Side-chain replacements in a minibinder against the DNA polymerase V autoproteolytic subunit

The target was the autoproteolytic subunit of bacterial DNA polymerase V, an error-prone enzyme that copies past DNA damage. Its site consisted mostly of beta strands and neighbouring loops.

Target sequence: MNVEAIYAPDLSTRYKLPIFLGRLPAGFPSPADDYLEGKLDLNRHLIKHPAATFFVRVTGDSMTGAGIHSGDLLIVDRSLEAIDGNVIVAALDGELTVKRLYKRDTALRLLPANPDYQPIEIQAQQSFEIWGVVTNVIHAL

Starting 68-residue minibinder: MKASIYVTPDGFFVLSVEDEETGNKIEVMAPSEYAREFLEIVKKKGLSPKEQIRAFKEFLDLDEKLNQ

Structure prediction before any mutation:
Amino acid sequence: MNVEAIYAPDLSTRYKLPIFLGRLPAGFPSPADDYLEGKLDLNRHLIKHPAATFFVRVTGDSMTGAGIHSGDLLIVDRSLEAIDGNVIVAALDGELTVKRLYKRDTALRLLPANPDYQPIEIQAQQSFEIWGVVTNVIHAL
Amino acid sequence: MKASIYVTPDGFFVLSVEDEETGNKIEVMAPSEYAREFLEIVKKKGLSPKEQIRAFKEFLDLDEKLNQ
Repeated sequence: MNVEAIYAPDLSTRYKLPIFLGRLPAGFPSPADDYLEGKLDLNRHLIKHPAATFFVRVTGDSMTGAGIHSGDLLIVDRSLEAIDGNVIVAALDGELTVKRLYKRDTALRLLPANPDYQPIEIQAQQSFEIWGVVTNVIHAL
Repeated sequence: MKASIYVTPDGFFVLSVEDEETGNKIEVMAPSEYAREFLEIVKKKGLSPKEQIRAFKEFLDLDEKLNQ
């Protein structure tokens, strides 16, 4: 295993707060500055649409085949249109779940990424609402 | 199924949902400058777990619009 690169953190991104709405701090980072001077700002690197992003922590093992393990932190982007094969956060009949979306022809299913779990066929009478597309998993060692 | 909605000390608006049979959880965490206001609205109601999930989604939608 070879080290490909070493980066220093860039911690300059900030959440939007009411006291900052009229004025941003000097030196507010831009996307073009993500890698300047050998620095990496993970918020800018991983979060493409900040106003449409939320985070999910999950437990359980139904998605281990997708690289999602119990206790992981998920980055979820609600601005993305969910397509076949995406991992999504969704409400099915008012209950939250994290699964792979199967959407082909007329079939709509929620697929676990673990053979010990069964696919869920989504029926026309069920309430189904996609909350967002999972773009990243953060797994602590 | 259990659900709860709260705000963390660092300002995240959180929905926690637990499957009582397995103990598995899904925790949804969103930064919001309106988190305390949203929490006060929810606390005034005796919401079921499914109603809490819906209410949290509605606040996510509203928060996104307020930040555009």

The binder's third strand paired with the target backbone at F55, R57 and T59. Its second helix lay across the target's hydrophobic L96 and W131 and reached the charged R78, E95 and E129. All structures and binding effects here came from a prediction model, so they are plausible estimates and were not measured. A script made replacements in the best design so far, called the reference.

Round 1 tried K25→D and L60→H. The binder's K25 had paired with target T59 through its backbone, while L60, on the second helix, rested against target W131. Computed binding went down sharply. D25 kept the pairing, but H60 left W131 and hydrogen bonded to target R78. Losing hydrophobic cover on the tryptophan was a likely cost, though neither replacement was tested alone.

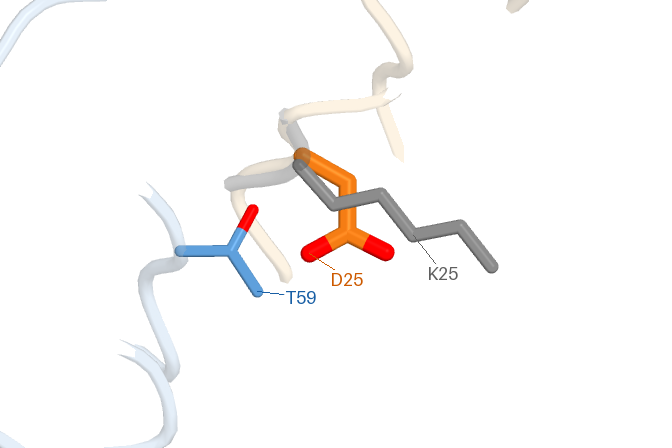
K25→D beside target T59, with the old side chain gray, the new one orange and target residues blue. Each close-up shows one of several predicted models, with close polar atoms joined by dashes; the text goes by what most predictions agree on, which may be fewer bonds.

Round 2 combined N24→D, K25→T and F56→M. The first two positions sat on the third strand against target T59, and the helix residue F56 touched target W131. The variant outperformed the start by a wide margin in silico and became the reference. D24 reached target G60 as well as T59, T25 added a hydrogen bond to T59, and M56 stayed on W131. Binder L60 also gained contact with target R78, while binder L15 lost W131. Threonine suits strands and may have steadied the pairing, but the credit belonged to the whole set.

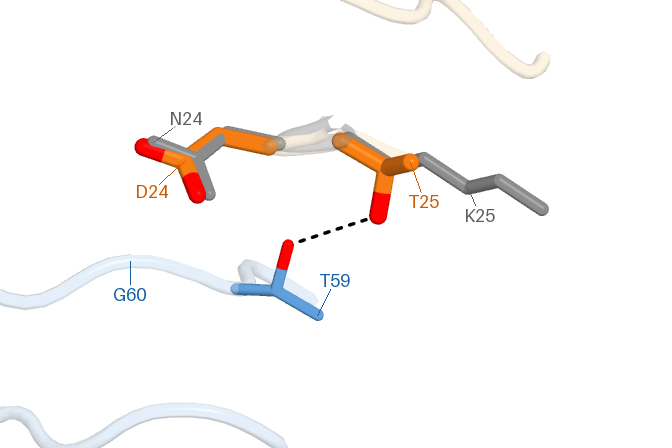
K25→T and N24→D with target T59 and G60.

Round 3 made A30→K and K50→R. A30, at the end of the third strand, had only grazed target F54. On the helix, K50 touched target E95 and hydrogen bonded to the backbone of target D93. Computed binding went up, and both replacements were carried forward. K30 lay against F54 and hydrogen bonded to the target backbone at P50, A51 and T53. R50 kept the D93 bond, touched target G94 and formed a salt bridge with E95. The longer side chains plausibly anchored both ends of the site.

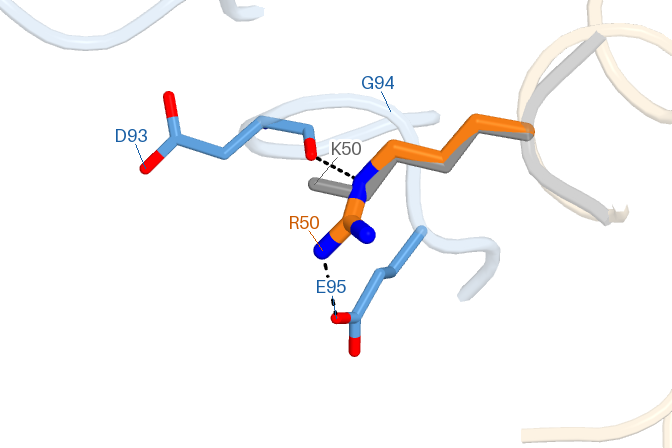
K50→R with target D93, G94 and E95.

In round 4 the replacements were I26→G, E33→A and R50→L. The strand residue I26 had nestled against target L96 and T97, E33 sat in a loop without a steady partner, and R50 held target D93 through E95. This design badly underperformed the reference in silico. The binder shifted, G26 and A33 had no lasting contacts, and L50 touched only target G94. Removing both a hydrophobic side chain and a polar anchor probably loosened the fit.

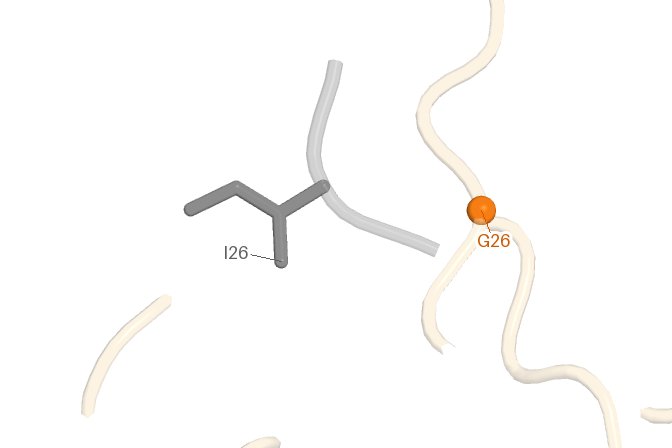
I26→G, with the old binder laid onto the new pose and no target residue near enough to draw.

Round 5 put T25→L and E27→Y into the pairing strand, where T25 had bonded to target T59 and E27 to the backbone of target R57. Computed binding fell steeply. The binder could not be placed reliably, so there were no new contacts to interpret. Loss of the threonine hydroxyl was one possible cause.

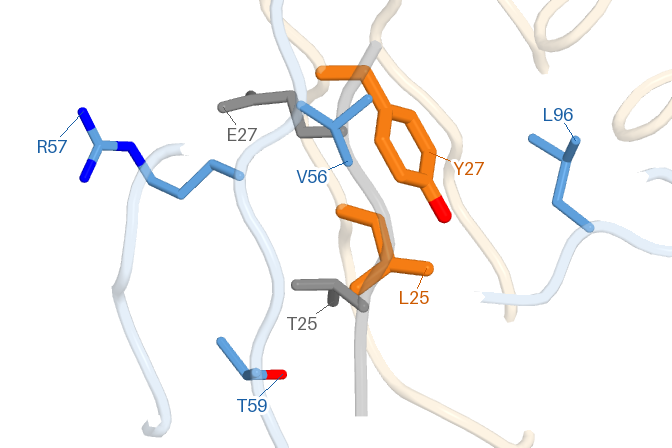
T25→L and E27→Y laid onto the reference pose, near target V56, R57, T59 and L96.

Round 6 introduced E27→Y, K30→Y and D61→Y. E27 had paired with target R57, K30 had bonded to the target backbone around A51, and the helix residue D61 had a salt bridge with target R78. In silico, the variant greatly underperformed. Y27 kept the pairing and leaned on R57, but Y30 merely touched target T53 and F54, and Y61 hardly reached R78. The rings apparently could not replace the lost polar interactions, even with a new backbone hydrogen bond from binder L60 to R78.

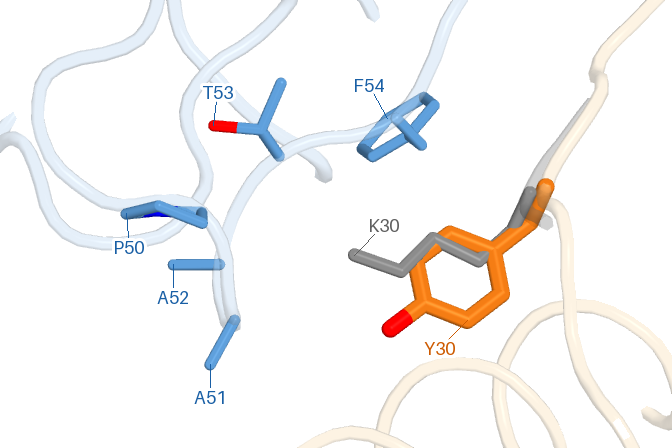
K30→Y with target P50 through F54.

Round 7 paired the reversion D24→N with Q52→L. D24 had touched target T59, and Q52, on the second helix, had no regular partner. Computed binding went down. N24 still touched T59, L52 stayed out of the interface, and binder F12 and M29 gained contacts with target F55 and R57, respectively. These contacts did not explain the decline.

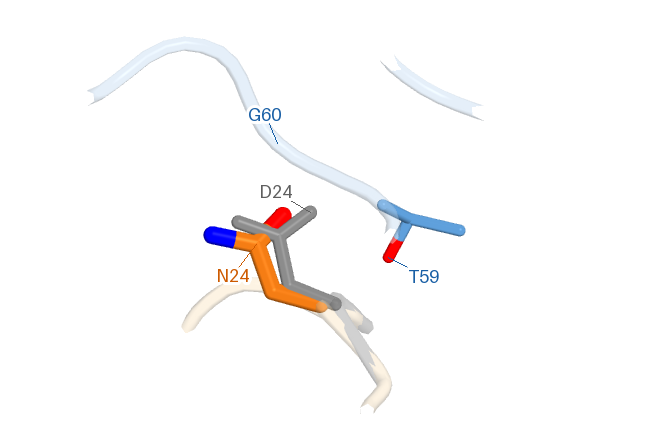
D24→N with target T59 and G60.

Round 8 tested E33→P in a loop and K43→E in the first helix, where neither original residue consistently met the target. Computed binding was essentially unchanged, and the reference stayed. P33 picked up target F20 while E43 remained free, which suggested that this peripheral contact added little.

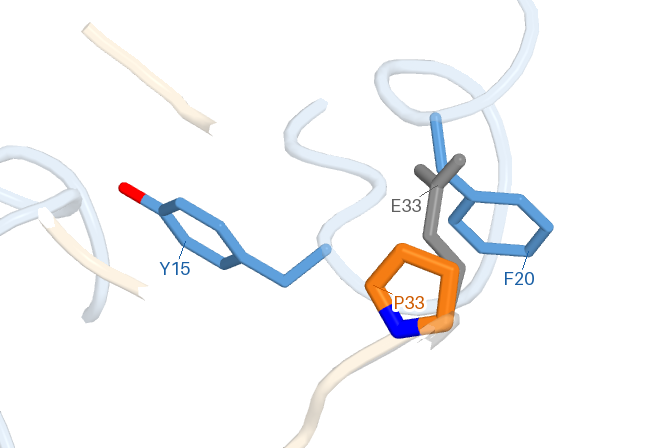
E33→P with target Y15 and F20.

Round 9 made R50→K and R54→Q on the second helix. R50 had engaged target D93 through E95, whereas R54 had no stable contact. The variant ran about level with the reference in silico and was not kept. K50 lost the E95 salt bridge but retained the packing and the D93 hydrogen bond, and Q54 just brushed target E129. That salt bridge therefore seemed dispensable.

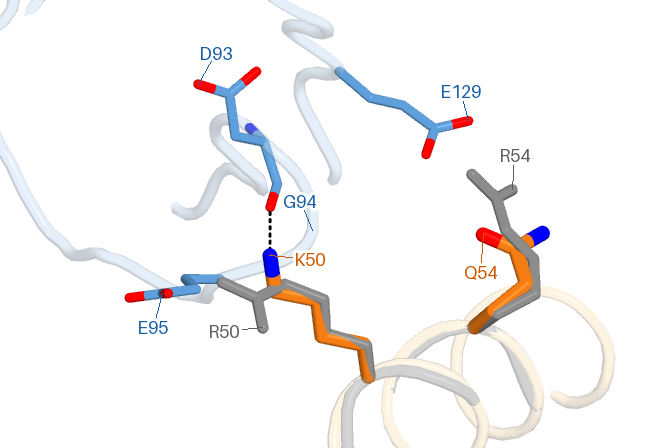
R50→K and R54→Q with target D93, G94, E95 and E129.

Round 10 brought D24→I, next to target T59, and R50→N, where arginine had bonded to target D93 and E95. Computed binding dropped a long way, and no dependable binding arrangement emerged. Asparagine may have been too short to reach D93, although the isoleucine could also have contributed.

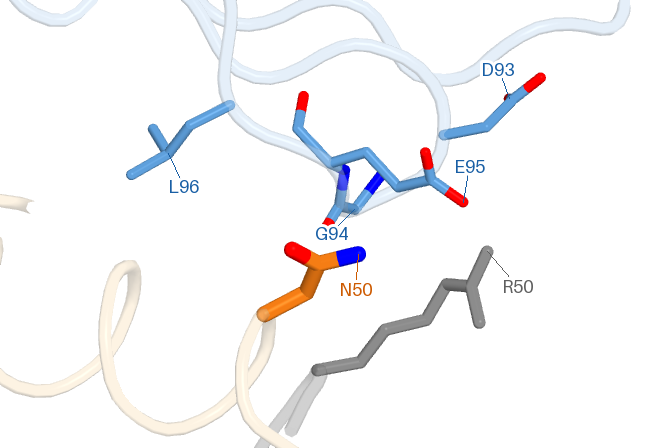
R50→N laid onto the reference pose, near target D93 through L96.

Round 11 changed the second helix with L60→Y and N67→M. L60 had sat among target F54, R78 and W131, while N67 only skimmed target A51. The result underperformed heavily in silico. Both new residues kept the same neighbours, but binder K30 lost its bonds to target P50 and T53, and binder M29 lost target V56. The bulkier tyrosine may have disturbed the seating of the strand.

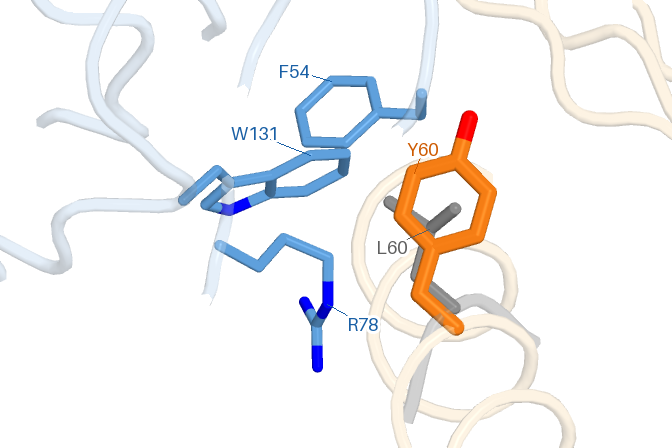
L60→Y with target F54, R78 and W131.

Round 12 combined D24→Y, beside target T59, with L60→D, where leucine had covered target F54, R78 and W131. Computed binding went far down, and the prediction failed to settle on a complex. A carboxylate against two aromatic rings would probably be costly to bury, even near an arginine.

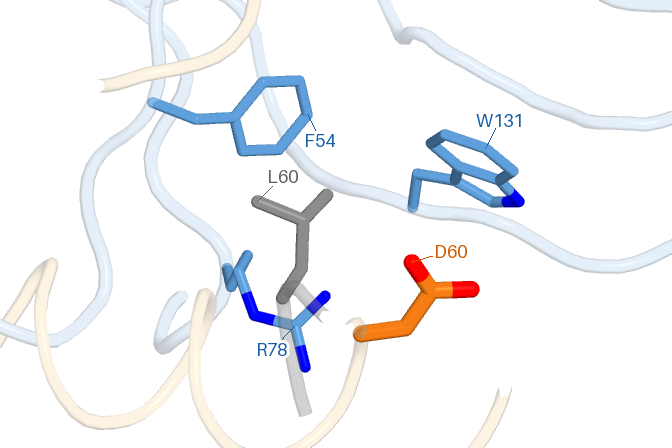
L60→D laid onto the reference pose, with target F54, R78 and W131.

Round 13 tried L15→H, M29→F and I53→K. L15, on the second strand, had grazed target L96. M29 had paired with target F55 and touched V56, and the helix residue I53 had contacted target L96 and W131. This variant severely underperformed in silico, with no trustworthy placement. Putting lysine's charge on the hydrophobic patch was a reasonable suspect, but the three effects could not be separated.

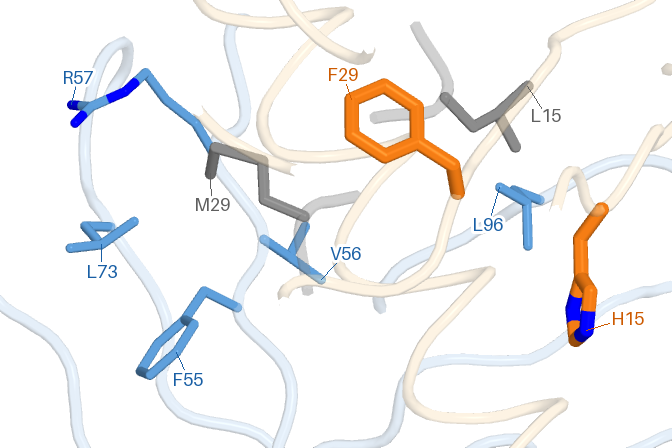
M29→F and L15→H laid onto the reference pose, near target F55, V56, R57, L73 and L96.

Round 14 made D24→T at the contact with target T59, and L60→D at the contact with target F54, R78 and W131. Computed binding plunged, leaving the binder's position uncertain. The same result with two different residues at position 24 pointed toward D60, without isolating it.

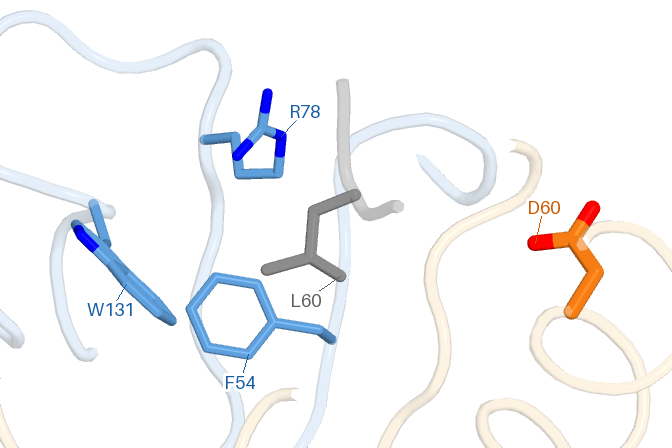
L60→D among target F54, R78 and W131, overlaid on the reference pose.

Round 15 reversed two strand charges with D24→R and E27→K, at positions that had met target T59 and R57. The design underperformed by a large margin in silico and gave no credible complex. Added positive charge near R57 may have caused repulsion.

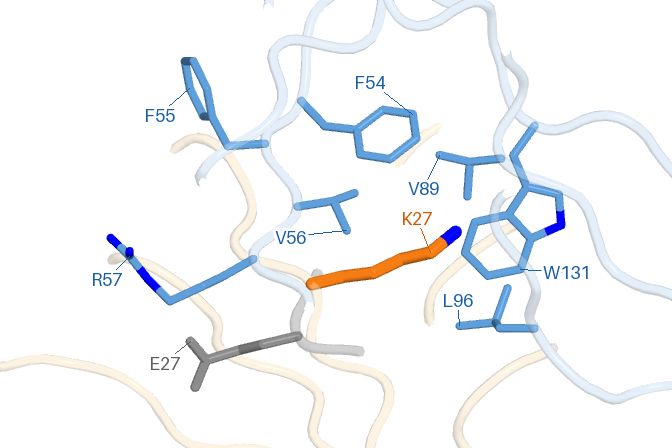
E27→K laid onto the reference pose, with target residues including F55, V56 and R57.

Round 16 used D24→L and L60→F, replacing the aspartate against target T59 and the leucine against target F54, R78 and W131. Computed binding went down. L24 touched target T59 and G60, and F60 kept leucine's partners, but the binder shifted and its E64 lost target A51. Phenylalanine perhaps had suitable chemistry but too much bulk, though losing D24 could also have mattered.

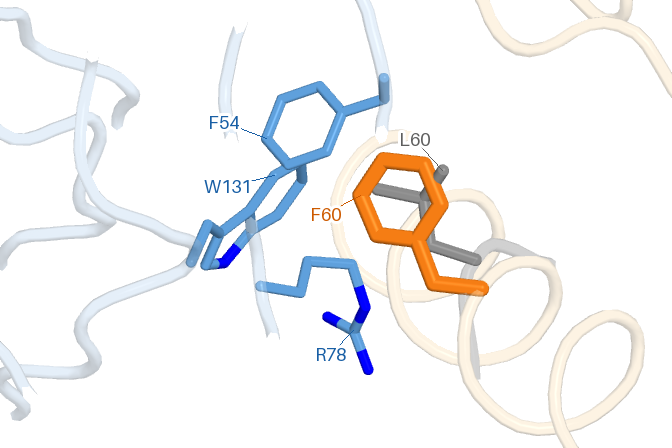
L60→F with target F54, R78 and W131.

The best design overall came from round 3. It carried N24→D, K25→T, A30→K, K50→R and F56→M, far outperformed the start in silico, and had a confidently predicted interface.

Its sequence: MKASIYVTPDGFFVLSVEDEETGDTIEVMKPSEYAREFLEIVKKKGLSPREQIRAMKEFLDLDEKLNQ

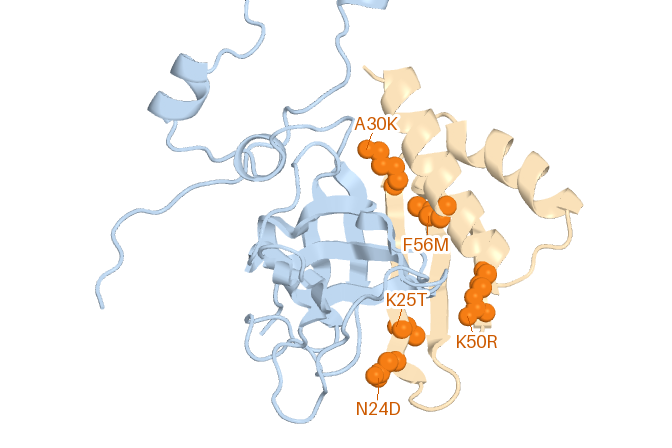
The whole final complex, with the target pale blue, the binder pale orange and side chains that differ from the start as orange spheres.

The predictions favored a binder strand paired through positions 25, 27 and 29 with target T59, R57 and F55. Along it, they favored threonine at 25 for hydrogen bonding, hydrophobic side chains at 26 and 28, and lysine at 30 to reach the target backbone around A51. Keeping the acids at 24 and 27 also fared best, for less clear reasons. On the helix, they favored nonpolar, nonaromatic residues at 53, 56 and 60 over target W131, arginine or lysine at 50 to reach target D93, and acids at 61 and 64 facing target R78. Because replacements always came in groups, these individual preferences remained inferences. Computed binding went down in designs that put charged or aromatic residues at 60, a charge at 53, glycine at 26 or positive charges at 24 and 27, or that gave up the long basic side chains at 30 or 50.